An arginine on a strand of the target, an NlpC/P60 domain-containing protein from Pseudomonadota, offered a positive charge beside a helix bearing serines and small hydrophobic side chains. The binder modelled against this site was a 120-residue nanobody. All structures and effects on binding described here were computed, not measured.

Target sequence: MSHWAAAYIGLPWATDGEGPDSFHCWALVRHVQRERFGRDLPAVPNPDALLAIARGFRDHQERQRWDLVDHPVEGDGVLMRQARYPVHAGVWIAVDGGRVLHVVRDKGVVAQSLSSLAVHGWRIEGFYRFIGDRP

Starting nanobody: QVKLQQSGGGLVQPGGSLRLSCAASESISGISVMGWYRQAPGNQRELVATIDSDGDTAYADSVKGRFTISRDNAKNTVYLQMNNLEPGDTAVYYCNLIRYPQGRLEKEYWGQGTQVTVSS

Co-folded model of the target and the binder:
């Protein structure tokens, strides 16, 4: 039985990709959160806004809709970085003990374990669980 | 804060085997990735193998099928079994630890390095 994430694997990266056929990193997260978890996240108009979104995720109003968690579960947001991607996001999925679903320029959408992420230079900035707006 | 103490290594003939060990001074049972990197003179440090806290492994293409990484959480130790060694495997090998104790990167830790020499 295939995991629902399988439908996304291999879809291409695109700078203006907002789904369903291509994505930039935040667009994939936004699409998955809406389609699988019923969560409406703010749009990002271009790759330069990715830095603003990551800063907002840590320091701004969207961050307040998420709790930092010690151990991820399916649907949690994953903030991470690499030399070529100083700000990057993905979704934790419960496949083979845990993988991060994210999109990269030269491979499209992939699902990577922590060991594979480390091999490719990725470092986790944090795992985040959606809690929605607080009253 | 975490210390990584490496052991093993040495001189070996082509086709021989060595086992490297790397012991952490603190528990590695939380979310973490340990790995081995190597650096030959004049080259950049390159990844060899990683293992995460769930036991998932990844290898550089150049060592697949010859090297095996393993982990013993009770001893806070990671091992690299290196079989069928070639002269191109000659390098200083470094142990690496990446910890996420509260879901966030604490820091990367590096061992002191261990020389492996495969003489031809």

Numbering ran sequentially along each chain, with no antibody scheme. At the start, the binder's Thr50, Asp52, Asp56 and Ala58 in CDR2, together with Val33 and Leu47, lay along the largely helical target stretch from Ser113 to Val119. CDR3 followed the target strand from Arg123 to Phe127, and Ile31 in CDR1 rested on the target's His71.

The first variant carried E108D in CDR3, a change that would probably improve binding over the starting design. Glu108 had packed against the target's Arg123 and formed a salt bridge with it. Aspartate, one methylene shorter, kept the bridge without the packing. The binder's Ile98 also drew away from Arg123, while its Ile31 gained contact with the target's Pro72, Leu114 and Phe127. The shorter link may have let the nanobody settle onto that hydrophobic patch. E108D was carried forward.

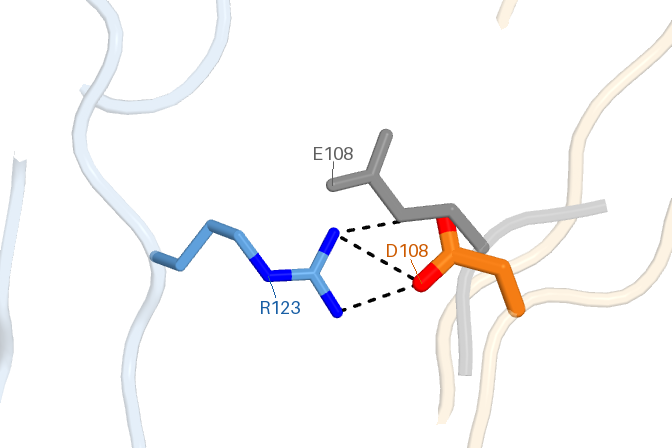
E108D is shown beside the target's Arg123, with the old side chain in gray, the new one in orange and the target in blue. Each close-up shows one of several predicted models, with close polar atoms joined by dashes; a bond that most other predictions lack is treated as absent in the text.

The next variant paired Q102R with E106Q, which according to the model greatly decreased binding relative to the best design so far. In CDR3, Gln102 had only grazed the target's Leu68, Val69 and Asp70, and Glu106 had no lasting partner, so the contacts did not explain why the variant could not be placed reliably. Both changes made the loop more positive, possibly a drawback near the target's arginines. Neither was kept.

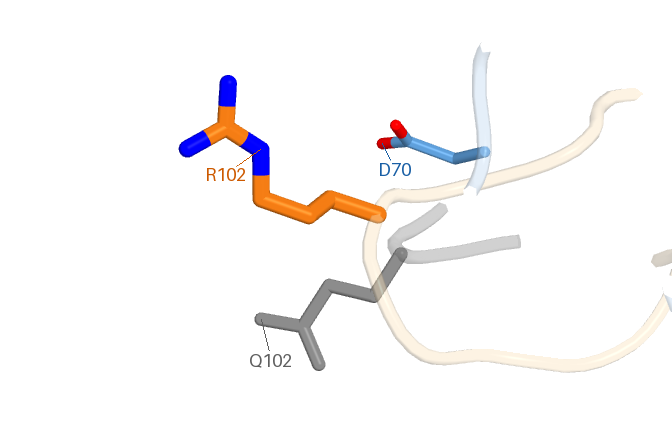
Q102R is shown with the target's Asp70.

With D52T and T57L in CDR2, the target was predicted to be engaged far worse than by the best design so far. Asp52 had packed against the target's Leu114 and Ser115 and hydrogen-bonded to the Ser115 backbone, whereas the binder's Thr57 hardly reached that serine. No dependable pose emerged, and the pair was dropped. A carboxylate suits the exposed backbone amides at the start of a helix, so losing Asp52 seemed the likelier cause.

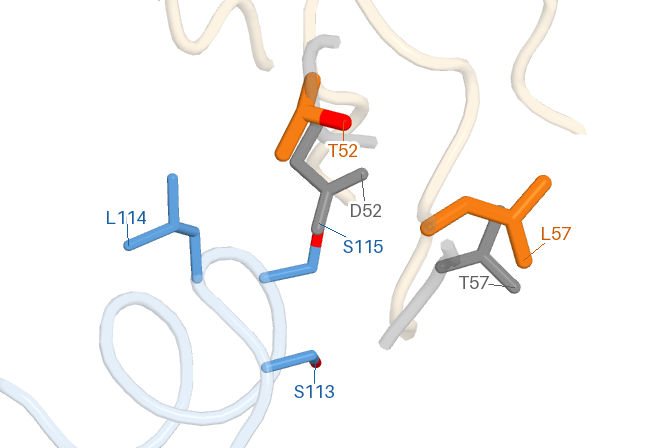
D52T and T57L are shown with the target's Ser113, Leu114 and Ser115.

The affinity of the A58N and R104Y variant probably sank below that of the best design so far. In CDR2, Ala58 had touched the target's Ser115 and Val119, and asparagine kept only Val119. In CDR3, tyrosine removed the like-charge approach of Arg104 to the target's Arg63 but found no steady partner. The binder's Tyr37 and Ile98 picked up the target's Arg123, yet packing on its Ser113 and Leu114 thinned, suggesting a looser fit at the helix. Both changes were discarded.

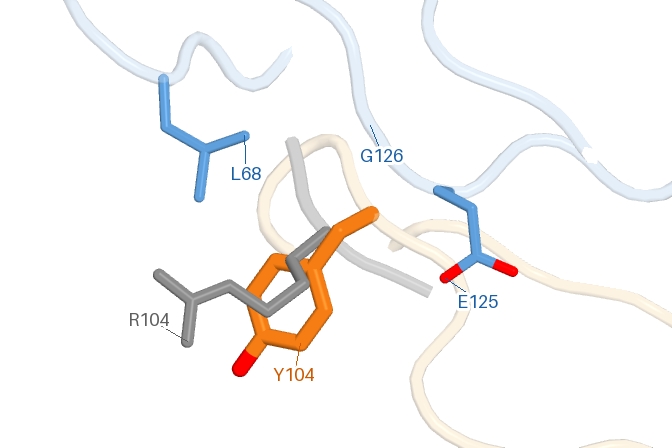
R104Y is shown with the target's Leu68, Glu125 and Gly126.

In silico, the affinity of the I31F and D52T variant declined steeply, and its position on the target was uncertain. Ile31 had nestled among the target's Pro72, Trp92, Leu114 and Phe127, where a rigid phenyl ring may have been too large. However, the binder again lost the Asp52 carboxylate that bonded to the target's Ser115, so the two effects could not be separated. The best design so far stood.

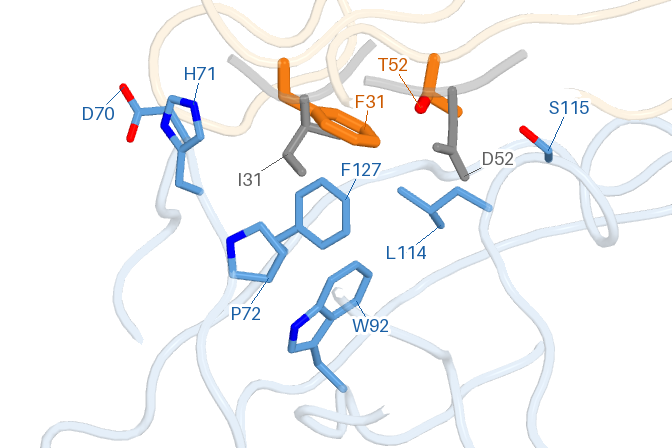
I31F and D52T are shown among target residues including Pro72, Trp92, Leu114, Ser115 and Phe127.

Following D52R and A58L, the modelled complex showed severely impaired binding and no trustworthy arrangement. Both original CDR2 side chains were short and sat against the target helix, Asp52 at Leu114 and Ser115, and Ala58 at Ser115 and Val119. Arginine reversed the charge and could not accept the aspartate's hydrogen bond, while leucine added bulk where there was probably little room. The pair was rejected.

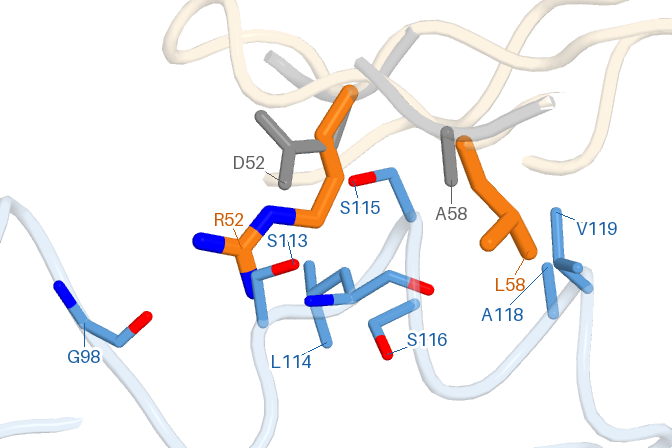
D52R and A58L, laid onto the earlier design's pose, are shown with target residues including Leu114, Ser115 and Val119.

Had Y59I and D108S been adopted, binding would probably have been badly compromised. Tyr59 in CDR2 had merely brushed the target's Val119, but Asp108 had held the salt bridge to the target's Arg123, which neutral serine could not make. The missing charge was a plausible reason that no clear pose formed, although an effect of Y59I could not be excluded.

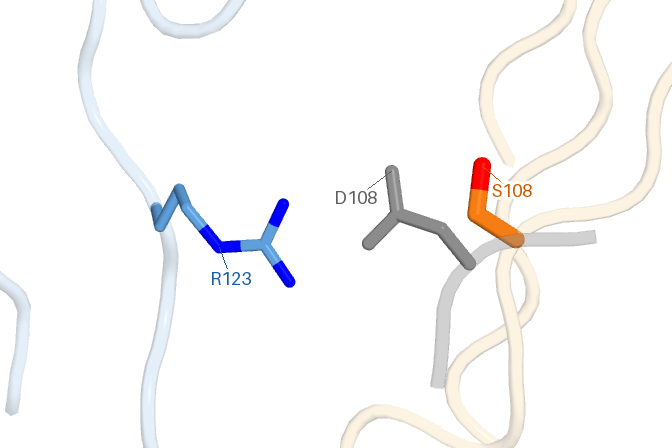
D108S is shown with the target's Arg123.

According to the model, D56I with Y100T sharply decreased binding, leaving no reliable complex to inspect. Asp56 in CDR2 had formed a salt bridge with the target's Arg99, packed against Ser113 and bonded through its own backbone to Ser115. Tyr100 in CDR3 had hydrogen-bonded to the backbone of the target's Ile124 and lain against Ile124 and Phe127. Removing a charge from one loop and a long aromatic side chain from the other may have weakened both halves of the interface. Neither change was retained.

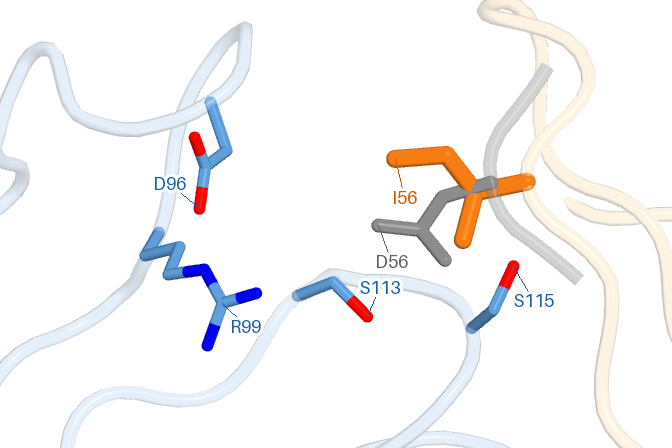
D56I is shown with the target's Asp96, Arg99, Ser113 and Ser115.

With I31N and D108N in place, the computed engagement was far poorer than for the best design so far, and the pose was unresolved. The first change put a polar amide where isoleucine had met the target's Pro72, Trp92, Leu114 and Phe127. The second preserved the shape of aspartate but removed the charge that paired with the target's Arg123. Either could have accounted for the loss, and both were set aside.

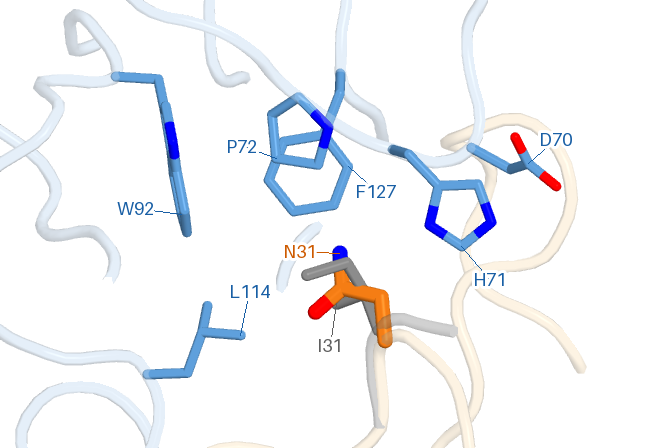
I31N is shown with target residues including Pro72, Trp92, Leu114 and Phe127.

The L105G variant's affinity probably fell below that of the best design so far. Leu105 in CDR3 had packed against the target's Glu125 and shared a main-chain hydrogen bond with it, whereas glycine scarcely touched it. The bonds from the binder's Tyr100 and Gly103 to the backbone of the target's Ile124 and Phe127 also disappeared. Glycine can make the same backbone bonds as leucine, so its flexibility and lack of a side chain likely loosened the loop from the strand. Leucine stayed.

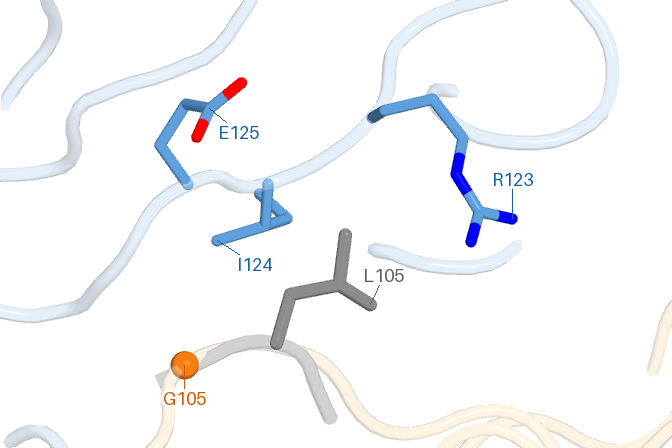
L105G is shown with the target's Arg123, Ile124 and Glu125.

For D52E with D56Y, affinity in silico dropped far below the best design so far, with no convincing pose. Glutamate kept the charge of Asp52, but its extra length may have spoiled the bond to the backbone of the target's Ser115. Tyrosine gave up the salt bridge from Asp56 to the target's Arg99 and added bulk at a position that had faced Ser113. The pair went no further.

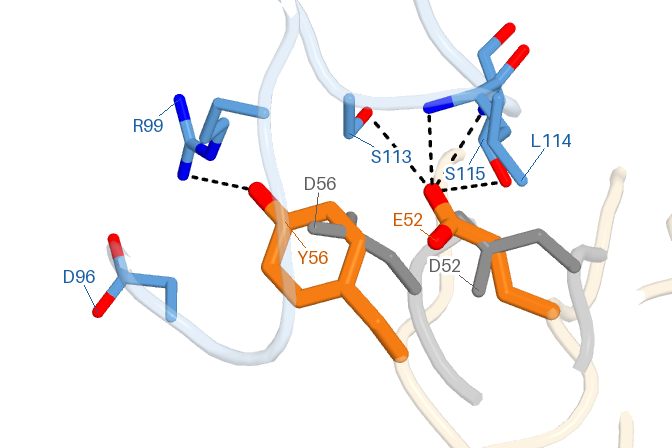
D52E and D56Y are shown with the target's Asp96, Arg99, Ser113, Leu114 and Ser115.

Following D54Y and Y59E in CDR2, the complex showed improved predicted binding. Asp54 had touched only the target's Gly97, while tyrosine also reached Trp92 and Leu114, a nonpolar surface well suited to an aromatic ring. The binder's Glu59, like the tyrosine before it, only skimmed the target's Val119, and its Leu105 gained packing on the target's Arg123. The contacts pointed to Tyr54 as the main contributor, though it was not tested alone. Both changes were carried forward.

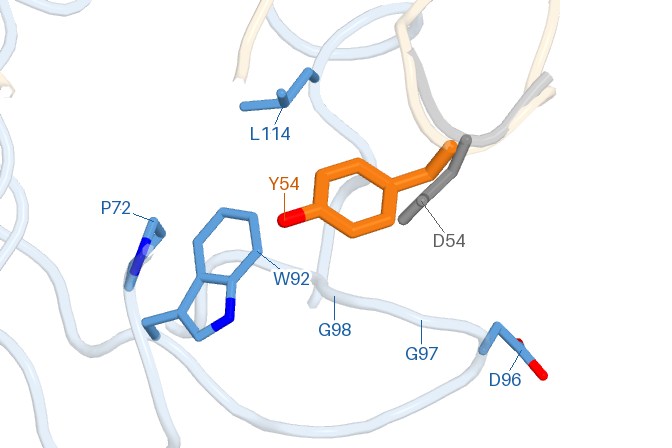
D54Y is shown with target residues including Trp92, Gly97 and Leu114.

If D56S and P101A were added to that design, binding would probably be weakened. Ser56 kept the backbone hydrogen bond to the target's Ser115 but lost the salt bridge to its Arg99 and the packing on Ser113. Position 101 in CDR3 had no stable contact as either proline or alanine. The binder's Gln102 gained a backbone bond to the target's Asp70, while its Leu105 left the target's Arg123. The lost charge pair offered the simplest explanation, although proline may also have stiffened the loop. Neither change was kept.

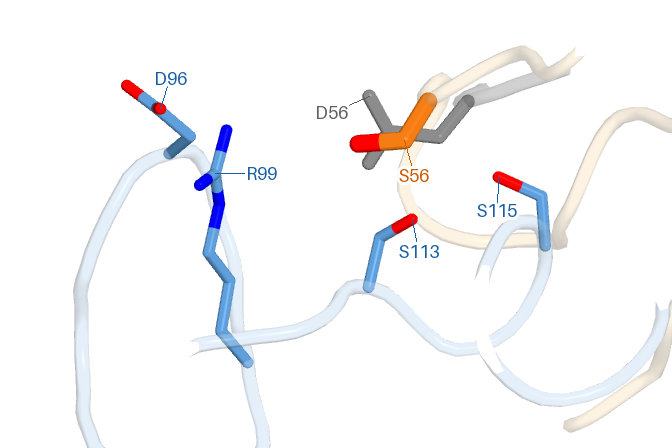
D56S is shown with the target's Asp96, Arg99, Ser113 and Ser115.

In the model, Y54D with L105G decreased binding relative to the best design so far. Back as aspartate, binder position 54 kept the target's Gly97 but lost Trp92 and Leu114. Gly105 gave up the target's Arg123 and Glu125, including the main-chain bond. The binder's Tyr100 traded its bond to the target's Ile124 for packing on Leu114 and Arg123, and its Tyr37 also reached Arg123, apparently without making up the difference. Since L105G had been unfavorable alone, the cost of Y54D remained unclear. The variant was dropped.

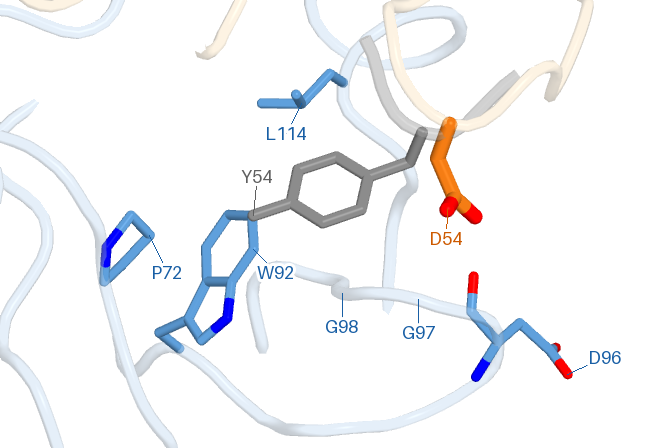
Y54D is shown with target residues including Trp92, Gly97 and Leu114.

With T50P and I98M in place, the target was predicted to be engaged better than by the best design so far. Thr50 in CDR2 had hydrogen-bonded to the backbone of the target's Ser115 and packed against Ser115 and Val119. Proline lost the bond but kept the packing and extended it to the target's Ala118. Met98 in CDR3, like isoleucine, made only glancing contact with the target's Arg123. A compact nonpolar ring may have suited the helix face, but the changes were not separated. Both were carried forward.

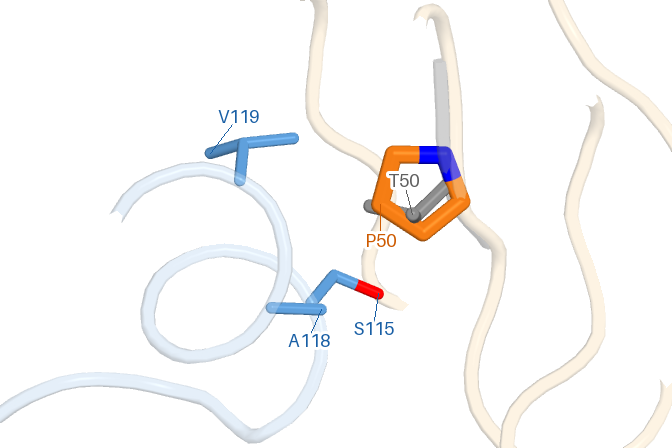
T50P is shown with the target's Ser115, Ala118 and Val119.

The affinity of the variant with the reversions P50T and Y54D probably sank below that of the best design so far. Thr50 regained its bond to the target's Ser115 and still reached Ala118, but the binder's Asp52 lost part of its hydrogen bonding to that serine. This hinted that proline helped more by positioning its neighbors than through Ala118. Asp54 again lacked contact with the target's Trp92 and Leu114, so either reversion could have been responsible. Neither was adopted.

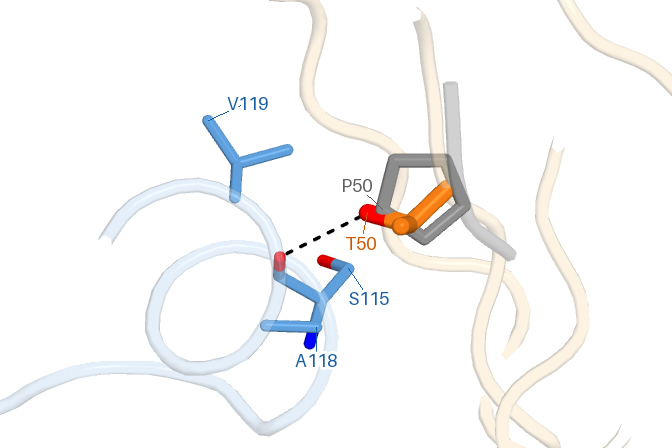
P50T is shown with the target's Ser115, Ala118 and Val119.

In silico, the D52R and D56M variant's affinity declined greatly, and the nanobody had no well-defined placement. By then Asp52 bonded to the target's Ser115 through both side chain and backbone and rested on Leu114, while the binder's Asp56 met the target's Ser113 and Ser115. Two long side chains, neither of them acidic, probably could not fit this close polar network. The pair was discarded.

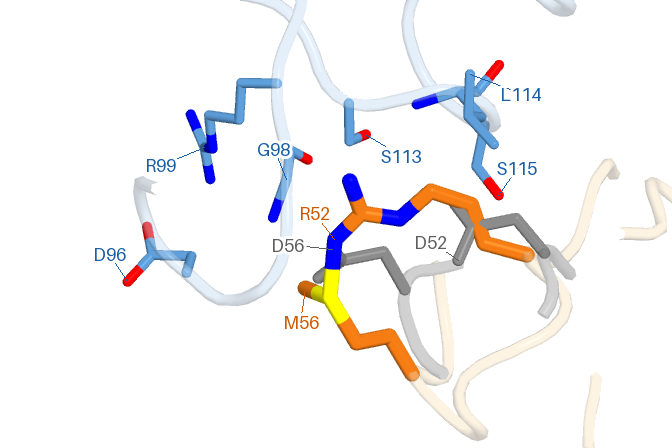
D52R and D56M, laid onto the earlier design's pose, are shown with target residues including Arg99, Ser113, Leu114 and Ser115.

The best design overall carried T50P, D54Y, Y59E, I98M and E108D. It was predicted to bind far better than the starting nanobody, and its interface was modelled with confidence.

Final nanobody: QVKLQQSGGGLVQPGGSLRLSCAASESISGISVMGWYRQAPGNQRELVAPIDSYGDTAEADSVKGRFTISRDNAKNTVYLQMNNLEPGDTAVYYCNLMRYPQGRLEKDYWGQGTQVTVSS

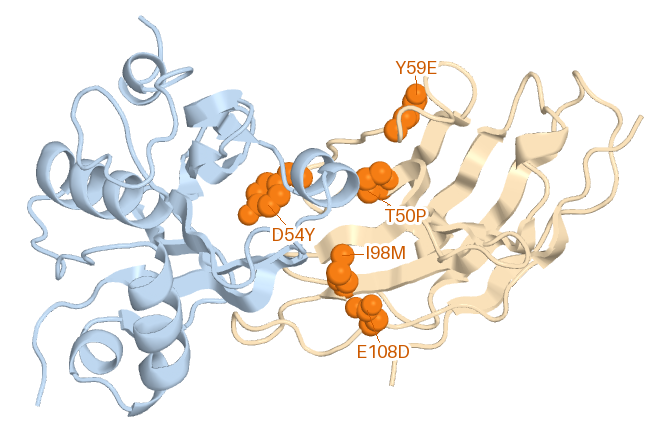
The whole final complex is shown with the target in pale blue, the binder in pale orange and the side chains that differ from the start as orange spheres.

The predictions favored a binder that held the target's helix, its strand and the hydrophobic patch beside them. Around the target's Ser115 and Val119, that meant short acidic side chains at binder positions 52 and 56 and compact nonpolar ones at 50 and 58. Over the target's Trp92 and Leu114, it meant isoleucine at binder position 31 and an aromatic ring at 54. Along the strand, the favored CDR3 bonded to the target backbone through Tyr100, Gly103 and Leu105, and met the target's Arg123 with an acid at position 108, aspartate in preference to glutamate.

The predictions argued against replacing the binder's Asp52 or Asp56, neutralizing Asp108, enlarging Ala58, putting phenylalanine or asparagine at 31, or putting glycine at 105. Only E108D and L105G were tried alone, so the other preferences remained inferences from paired changes and their contacts.